A protein surface that mixes aromatic rings with charged groups poses two chemical problems at once: a binder must shield the greasy parts from water, yet leave no buried polar group without a partner. The site considered here, on a bacterial KTSC domain-containing protein, is such a mixture, spread over loops and strands.

Target sequence: MEQIINGLKYDTERAALVATDRWWDGQNFERNGRNTYLYRTKAGRFFVHRTSLRQGERDHIEPVSPDDARQYYEDLPEHEMTYAEAFGDEAPEA

Starting nanobody (VHH): QVQLVESGGSLVQPGGSLRLSCAASGRTSSIISSGWFRQAPGKEREFVAAISWSGSRTNYADSAKGRFTLSRDNTKNTVYLQMNSLKPDDTAVYYCAALSADGYSRYFEDNFYWGQGTQVTVSS

Predicted starting complex, target first:
Amino acid sequence: MEQIINGLKYDTERAALVATDRWWDGQNFERNGRNTYLYRTKAGRFFVHRTSLRQGERDHIEPVSPDDARQYYEDLPEHEMTYAEAFGDEAPEA
Amino acid sequence: QVQLVESGGSLVQPGGSLRLSCAASGRTSSIISSGWFRQAPGKEREFVAAISWSGSRTNYADSAKGRFTLSRDNTKNTVYLQMNSLKPDDTAVYYCAALSADGYSRYFEDNFYWGQGTQVTVSS
């Protein structure tokens, strides 16, 4: 999926997948007919891709701040990168 | 764009063990999770087990729980299925499957890349 938002091109086929809630649980891979994917562009910008099988809902891309991207990383269950790989730093120890 | 190659299928006696391997090549960065399905003669393909990219999430069919173990080596882009305490009912062609971020479809099988299958036969 590709969208131009505020003059920037976001493309799920060219960006790196960071985290998602799409995984096979033995019956399905959608979360109530929806999925969320966190991506990072080659330029280091973050965006979310939301998909839906629900009638009347459409797939879309939403650019997100680095802070919001860190929150998505914490909330999404499946990670394609470590935190350090995604954000360039380690999460501080508690 | 992703190719999957299974290996390790063999003839074994009941109670024996096998380890299946599934090597991925191509655009492996799009793989979210990998798993195994199987199809016995005259039956529909059925889920066996799945593992997430990180290895932190696994799911097993009831028929596999306690006997089969998935593992993943991301440096080799390879998923393993260790099958212990094998039974004649486990006789099937075992297919590796990879769930990709690139695919999205209402049709279940279209969301996966599939291997060619490897035959497991459990017989005396």

All structures and binding outcomes here come from computation, not experiment. Numbering is sequential along each chain and follows no antibody scheme. Residues belong to the binder unless marked as the target's. Each candidate is made from, and compared with, the parent sequence, meaning the best design so far.

## Candidate 1: A101E

Ala101 lies in CDR3, the third binding loop, and has no assignable contacts because the starting design does not dock reliably. A101E is predicted to diminish binding. The variant also lacks a dependable pose, so no structural explanation is available.

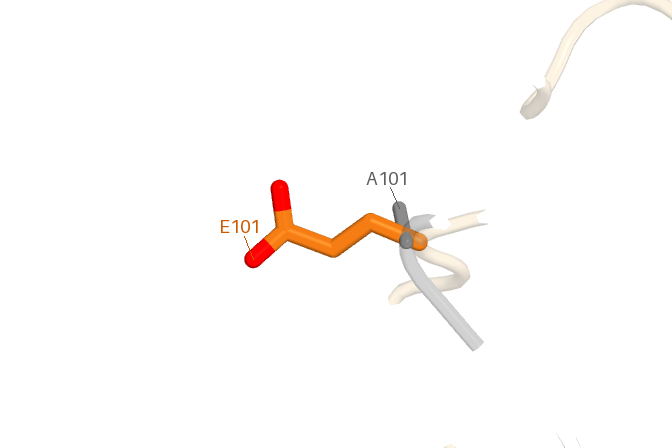
A101E, with the old binder overlaid on the new pose, the old side chain gray and the new orange; target residues, otherwise blue, are too distant to appear. Throughout, dashed lines are the polar contacts of just the one model drawn; some don't hold up in repeat predictions, and the text doesn't count them.

## Candidate 2: S54D

S54D puts an acid in CDR2, at a serine whose partners are likewise undefined. This candidate is a poorer predicted binder. Its placement remains uncertain, leaving the result unexplained.

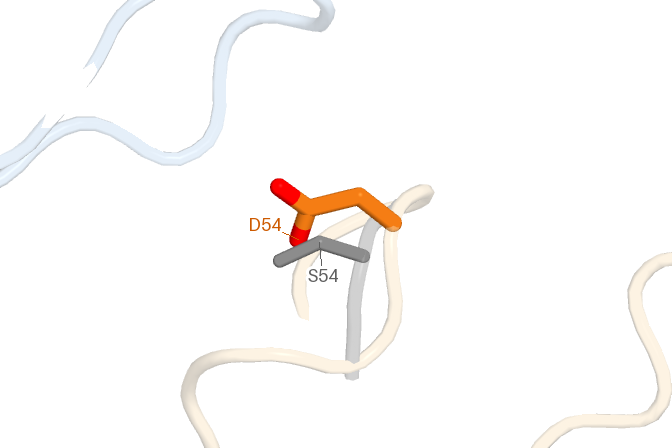
S54D, with the old binder overlaid on the new pose and no target residue near enough to draw.

## Candidate 3: G35Y and F108E

G35Y adds a ring to CDR1 while F108E trades one for an acid in CDR3; neither old residue has known contacts. The pair is predicted to boost binding greatly and becomes the parent sequence. A defined pose emerges, in which Tyr35 lies against target Trp24 and hydrogen-bonds to its backbone, while Glu108 only grazes that tryptophan. The contacts suggest a larger role for Tyr35, but this candidate cannot separate the two.

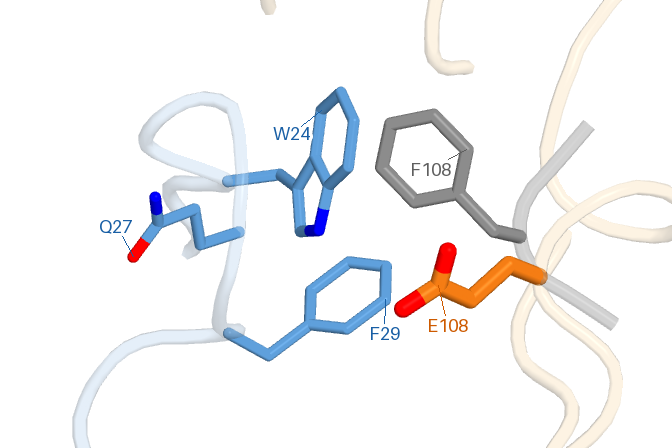
F108E beside target Trp24, Gln27 and Phe29.

## Candidate 4: G103K

Gly103 in CDR3 has no consistent partner on the target. G103K is predicted to be beneficial and is carried forward. The backbones of Lys103 and Ser100 now hydrogen-bond to target Arg22, and framework Phe47 meets target Trp24. Since the new bonds use the main chain, replacing a flexible glycine may help by settling the loop.

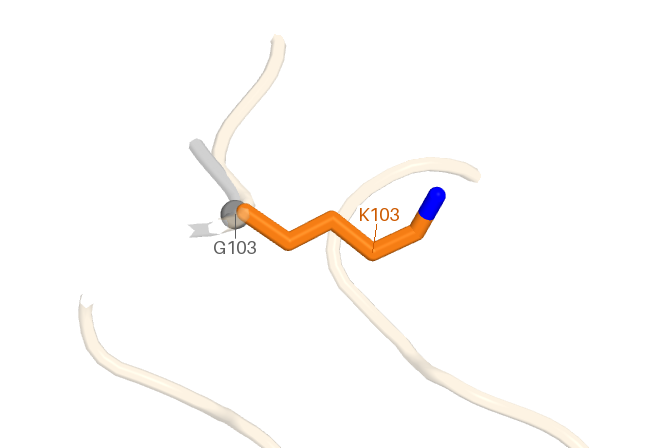
G103K, with no target residue close enough to show.

## Candidate 5: R27K, Y35F and N111W

In CDR1, Arg27 rests on target Glu13 and Tyr35 holds target Trp24; in CDR3, Asn111 hydrogen-bonds to target Arg22 and touches target Phe29. Replacing all three is predicted to diminish binding sharply. Lys27 bonds to the backbone of target Glu13, Phe35 keeps only the packing, and Trp111 lies against target Phe29 and Leu53. Positions 100, 103 and 111 all lose their bonds to target Arg22, a plausible cause, though no single substitution can be blamed.

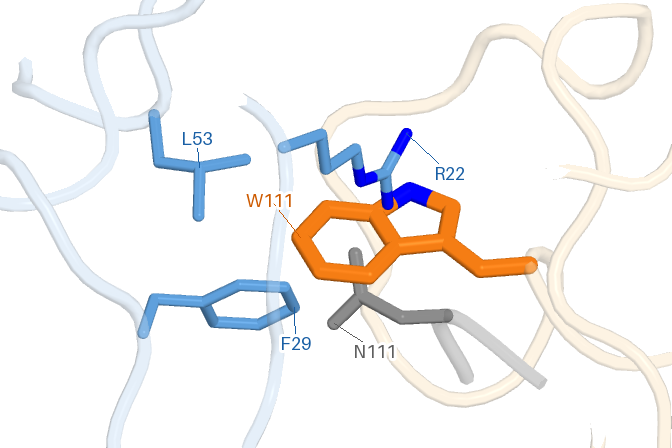
N111W with target Arg22, Phe29 and Leu53.

## Candidate 6: W53K, Y104R and E108F

Trp53 in CDR2 contacts target Glu80 and bonds through its backbone to target Glu78. Tyr104 in CDR3 covers target Thr51, Leu53 and Asp59, hydrogen-bonding to the last, and Glu108 by now hydrogen-bonds to target Trp24. The triple substitution comes out behind in the prediction. Lys53 scarcely reaches the two glutamates, although Arg104 forms a salt bridge with target Asp59 and Phe108 meets target Trp24 and Phe29. The new contacts apparently do not repay those surrendered.

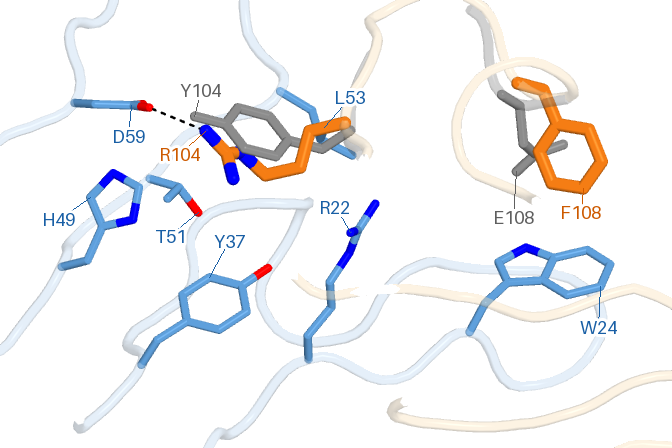
Y104R and E108F among target residues including Arg22, Trp24, Thr51, Leu53 and Asp59.

## Candidate 7: A50D and S54A

Both substitutions fall in CDR2, where Ala50 sits against target Trp23 and Ser54 hydrogen-bonds to target Glu78. The candidate is predicted to bind far worse. Asp50 finds no stable partner, Ala54 shifts to target His79 and Glu80, and Ser33, Phe37 and Phe47 lose their hold on the target tryptophans. A carboxylate beside a nonpolar ring may be costly, as may the missing serine bonds.

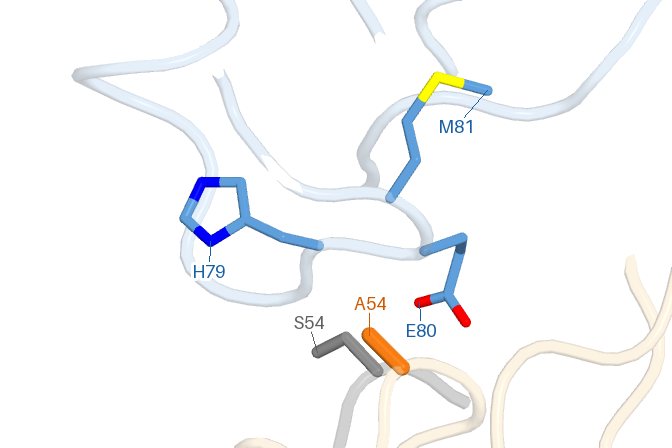
S54A near target His79, Glu80 and Met81, with the old binder overlaid on the new pose.

## Candidate 8: Y35G

Y35G restores the original glycine in place of the tyrosine that contacts and hydrogen-bonds to target Trp24. The reversion is predicted to be strongly deleterious. Gly35 hardly reaches that residue, and Ser33, Ala50 and Ser52 come away from target Trp23. This isolates the value of Tyr35, whose bulk probably seats the binder against both tryptophans.

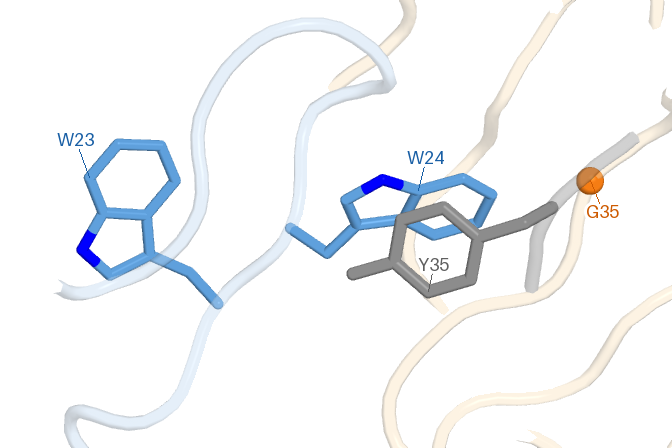
Y35G with target Trp23 and Trp24.

## Candidate 9: R106S

Arg106 in CDR3 leans on target Leu53. R106S is predicted to be neutral, and the parent sequence stays. Ser106 merely brushes the leucine, while Glu108 gains contact with target Phe29, so the arginine's packing seems either minor or compensated.

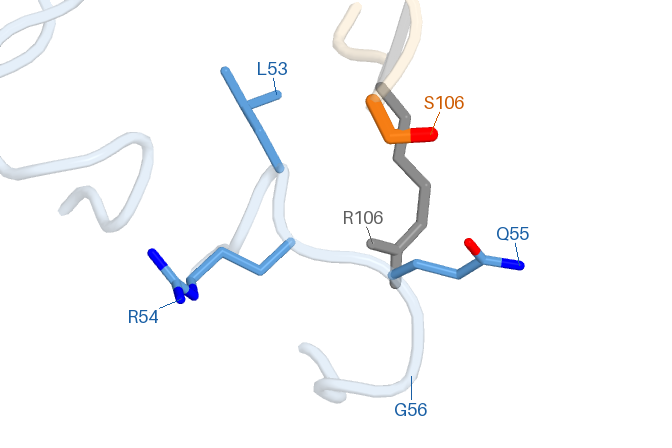
R106S beside target Leu53, Arg54, Gln55 and Gly56.

## Candidate 10: A50P, R57Y and R106Q

Ala50 and Arg57 of CDR2 both touch target Trp23, Arg57 also forms a salt bridge with target Glu30, and Arg106 contacts target Leu53. Changing all three gives a much poorer predicted binder. No reliable pose remains to interpret, though proline could distort the backbone and tyrosine cannot supply a salt bridge.

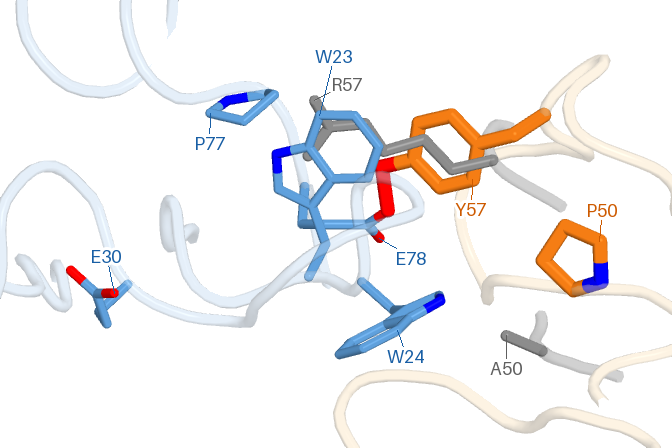
R57Y and A50P with target Trp23, Trp24, Glu30, Pro77 and Glu78.

## Candidate 11: S33G and I51L

Ser33 in CDR1 lies against target Trp23, which Ile51 in CDR2 only skims. Together, S33G and I51L are predicted to diminish binding. Neither new residue makes much contact with that ring, although Leu99 now does, and Ser52 loses its bond to target Glu78. Lost packing or added flexibility at position 33 may be responsible, but I51L cannot be excluded.

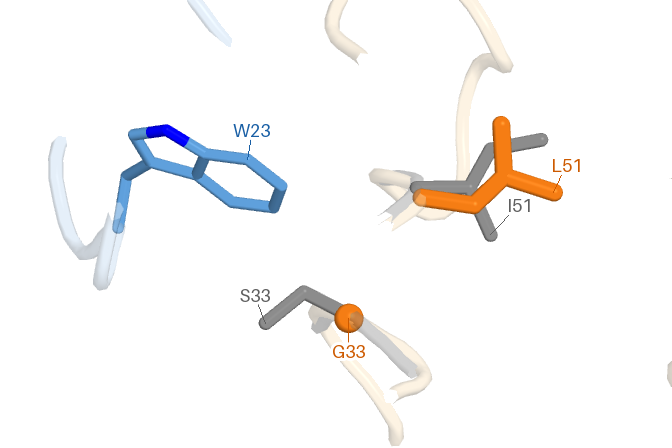
S33G and I51L near target Trp23.

## Candidate 12: S52N

Ser52 in CDR2 touches target Trp23 and hydrogen-bonds to target Glu78. S52N comes out level in the prediction and is not adopted. Asn52 performs both jobs, while target Glu78 exchanges its bonds to Trp53 and Ser54 for a salt bridge with Arg57, seemingly an even trade.

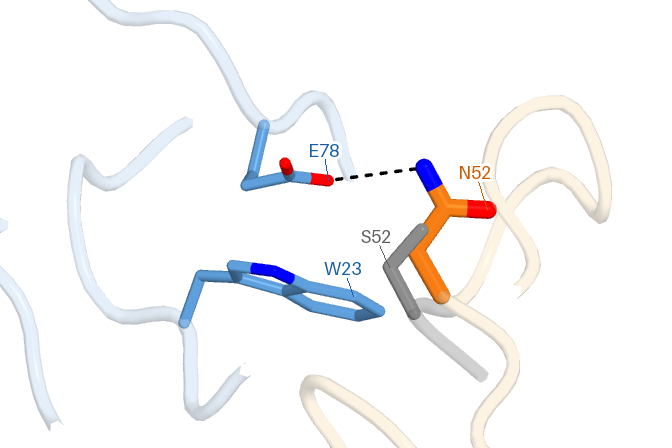
S52N with target Trp23 and Glu78.

## Candidate 13: L99I, Y104W and F112Y

These CDR3 substitutions replace Leu99 on target Phe29, Tyr104 on target Thr51, Leu53 and Asp59, and Phe112 on target Trp24. The candidate comes out far behind in the prediction. Ile99 moves to target Arg22 and Trp24, Trp104 gains target His49 but loses the aspartate bond, and Tyr112 keeps its partner. Phe47 and Ala50 lose their tryptophan contacts and Arg57 its bridge to target Glu30, suggesting that chemically conservative changes can together unseat an interface.

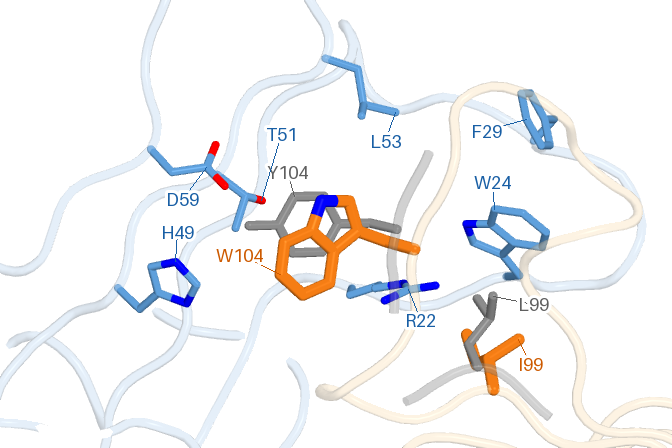
Y104W and L99I among target Arg22, Trp24, Phe29, His49, Thr51, Leu53 and Asp59.

## Candidate 14: Y35M and S100R

Tyr35 engages target Trp24, and the backbone of Ser100 in CDR3 bonds to target Arg22. With Y35M and S100R, the nanobody is predicted to bind much worse. Met35 retains packing without the hydrogen bond, Arg100 has no lasting contact, and Ile32, Ala101 and Tyr104 each lose an interaction. Either removing the ring or placing a positive charge near target Arg22 could contribute.

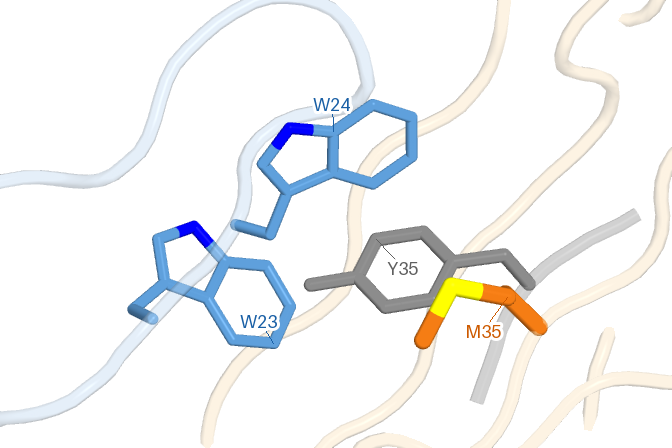
Y35M with target Trp23 and Trp24.

## Candidate 15: S54R, L99G and R106I

Ser54 bonds to target Glu78, Leu99 rests on target Phe29, and Arg106 touches target Leu53. Their joint replacement is predicted to be highly deleterious. The binder no longer docks convincingly, so contacts cannot explain the result, though glycine in place of leucine might leave a cavity.

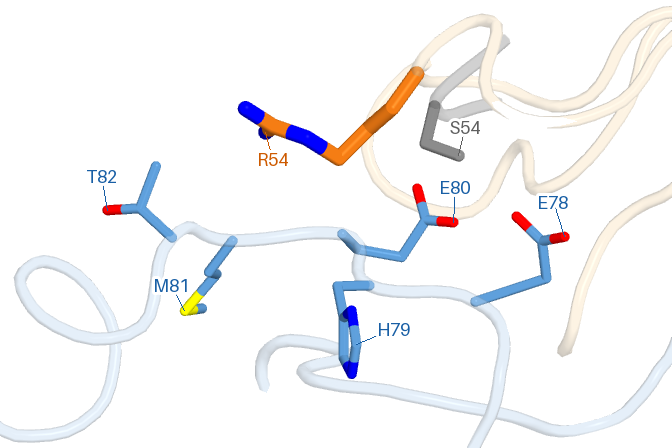
S54R near target Glu78, His79, Glu80, Met81 and Thr82.

## Candidate 16: Y35F

Y35F, now alone, removes the hydroxyl through which Tyr35 bonds to the backbone of target Trp24. Predicted binding is essentially unchanged, and the parent sequence keeps tyrosine. Phe35 still lies against the tryptophan, so the ring appears to matter more than the bond. The loss in candidate 5 therefore probably involves its other substitutions.

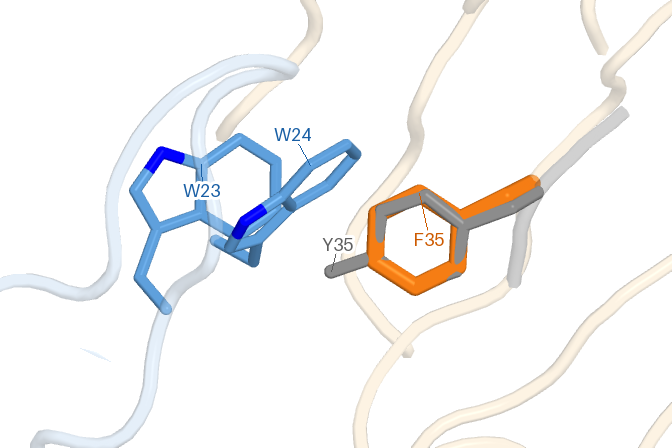
Y35F with target Trp23 and Trp24.

## Candidate 17: S30I, S52N and R106S

Ser30 in CDR1 grazes target Leu17, Ser52 contacts target Trp23 and Glu78, and Arg106 leans on target Leu53. With all three replaced, the candidate is predicted to bind better and becomes the parent sequence. Ile30 and Ser106 make only marginal contact, while Asn52 adds packing against target Glu78, whose partners change as in candidate 12. S52N and R106S are each neutral alone, which points to S30I or to the combination; the contacts do not settle which.

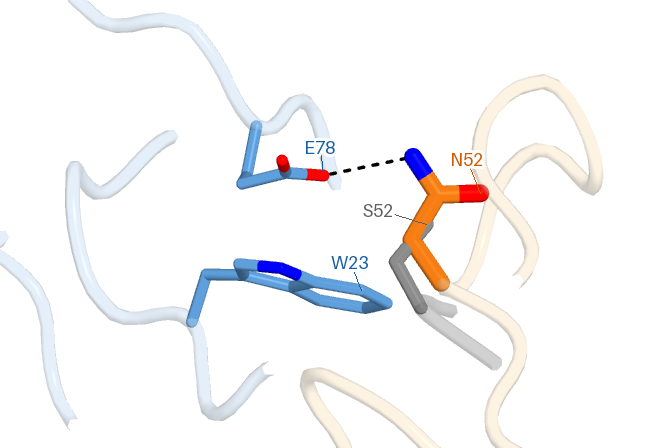
S52N beside target Trp23 and Glu78.

## The resulting design

The best design overall is candidate 17: QVQLVESGGSLVQPGGSLRLSCAASGRTSIIISSYWFRQAPGKEREFVAAINWSGSRTNYADSAKGRFTLSRDNTKNTVYLQMNSLKPDDTAVYYCAALSADKYSSYEEDNFYWGQGTQVTVSS

It carries S30I, G35Y, S52N, G103K, R106S and F108E, has a confidently modelled interface, and is predicted to bind far better than the start.

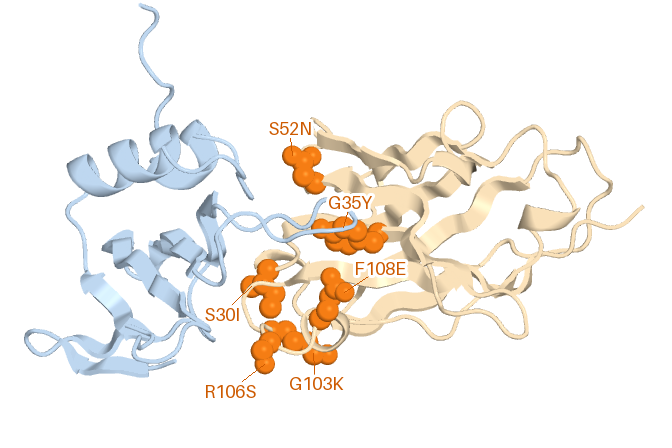
The whole final complex, with the target pale blue, the binder pale orange and side chains that differ from the start as orange spheres.

## What this target wants

Above all, the predictions favor enclosing target Trp23 and Trp24. An aromatic ring at position 35, either Tyr or Phe, joins Phe37, Phe47, Leu99 and Phe112 around target Trp24, with Glu108 adding a hydrogen bond. Target Trp23 is met by small residues at 33 and 50, Ser or Asn at 52, and Arg57.

Around this core, the favored designs satisfy the target's charges. Asn111 and the backbones of Ser100 and Lys103 bond to target Arg22, Arg57 pairs with target Glu30 and Glu78, and Tyr104 bonds to target Asp59. Position 106 accepts Arg or Ser.

The clearest thing to avoid is glycine at 35. The predictions also disfavor Asp or Pro at 50, glycine at 33 or 99, Arg at 100, Trp at 111, and replacing Arg57 or Tyr104, although these cautions rest only on candidates with several substitutions.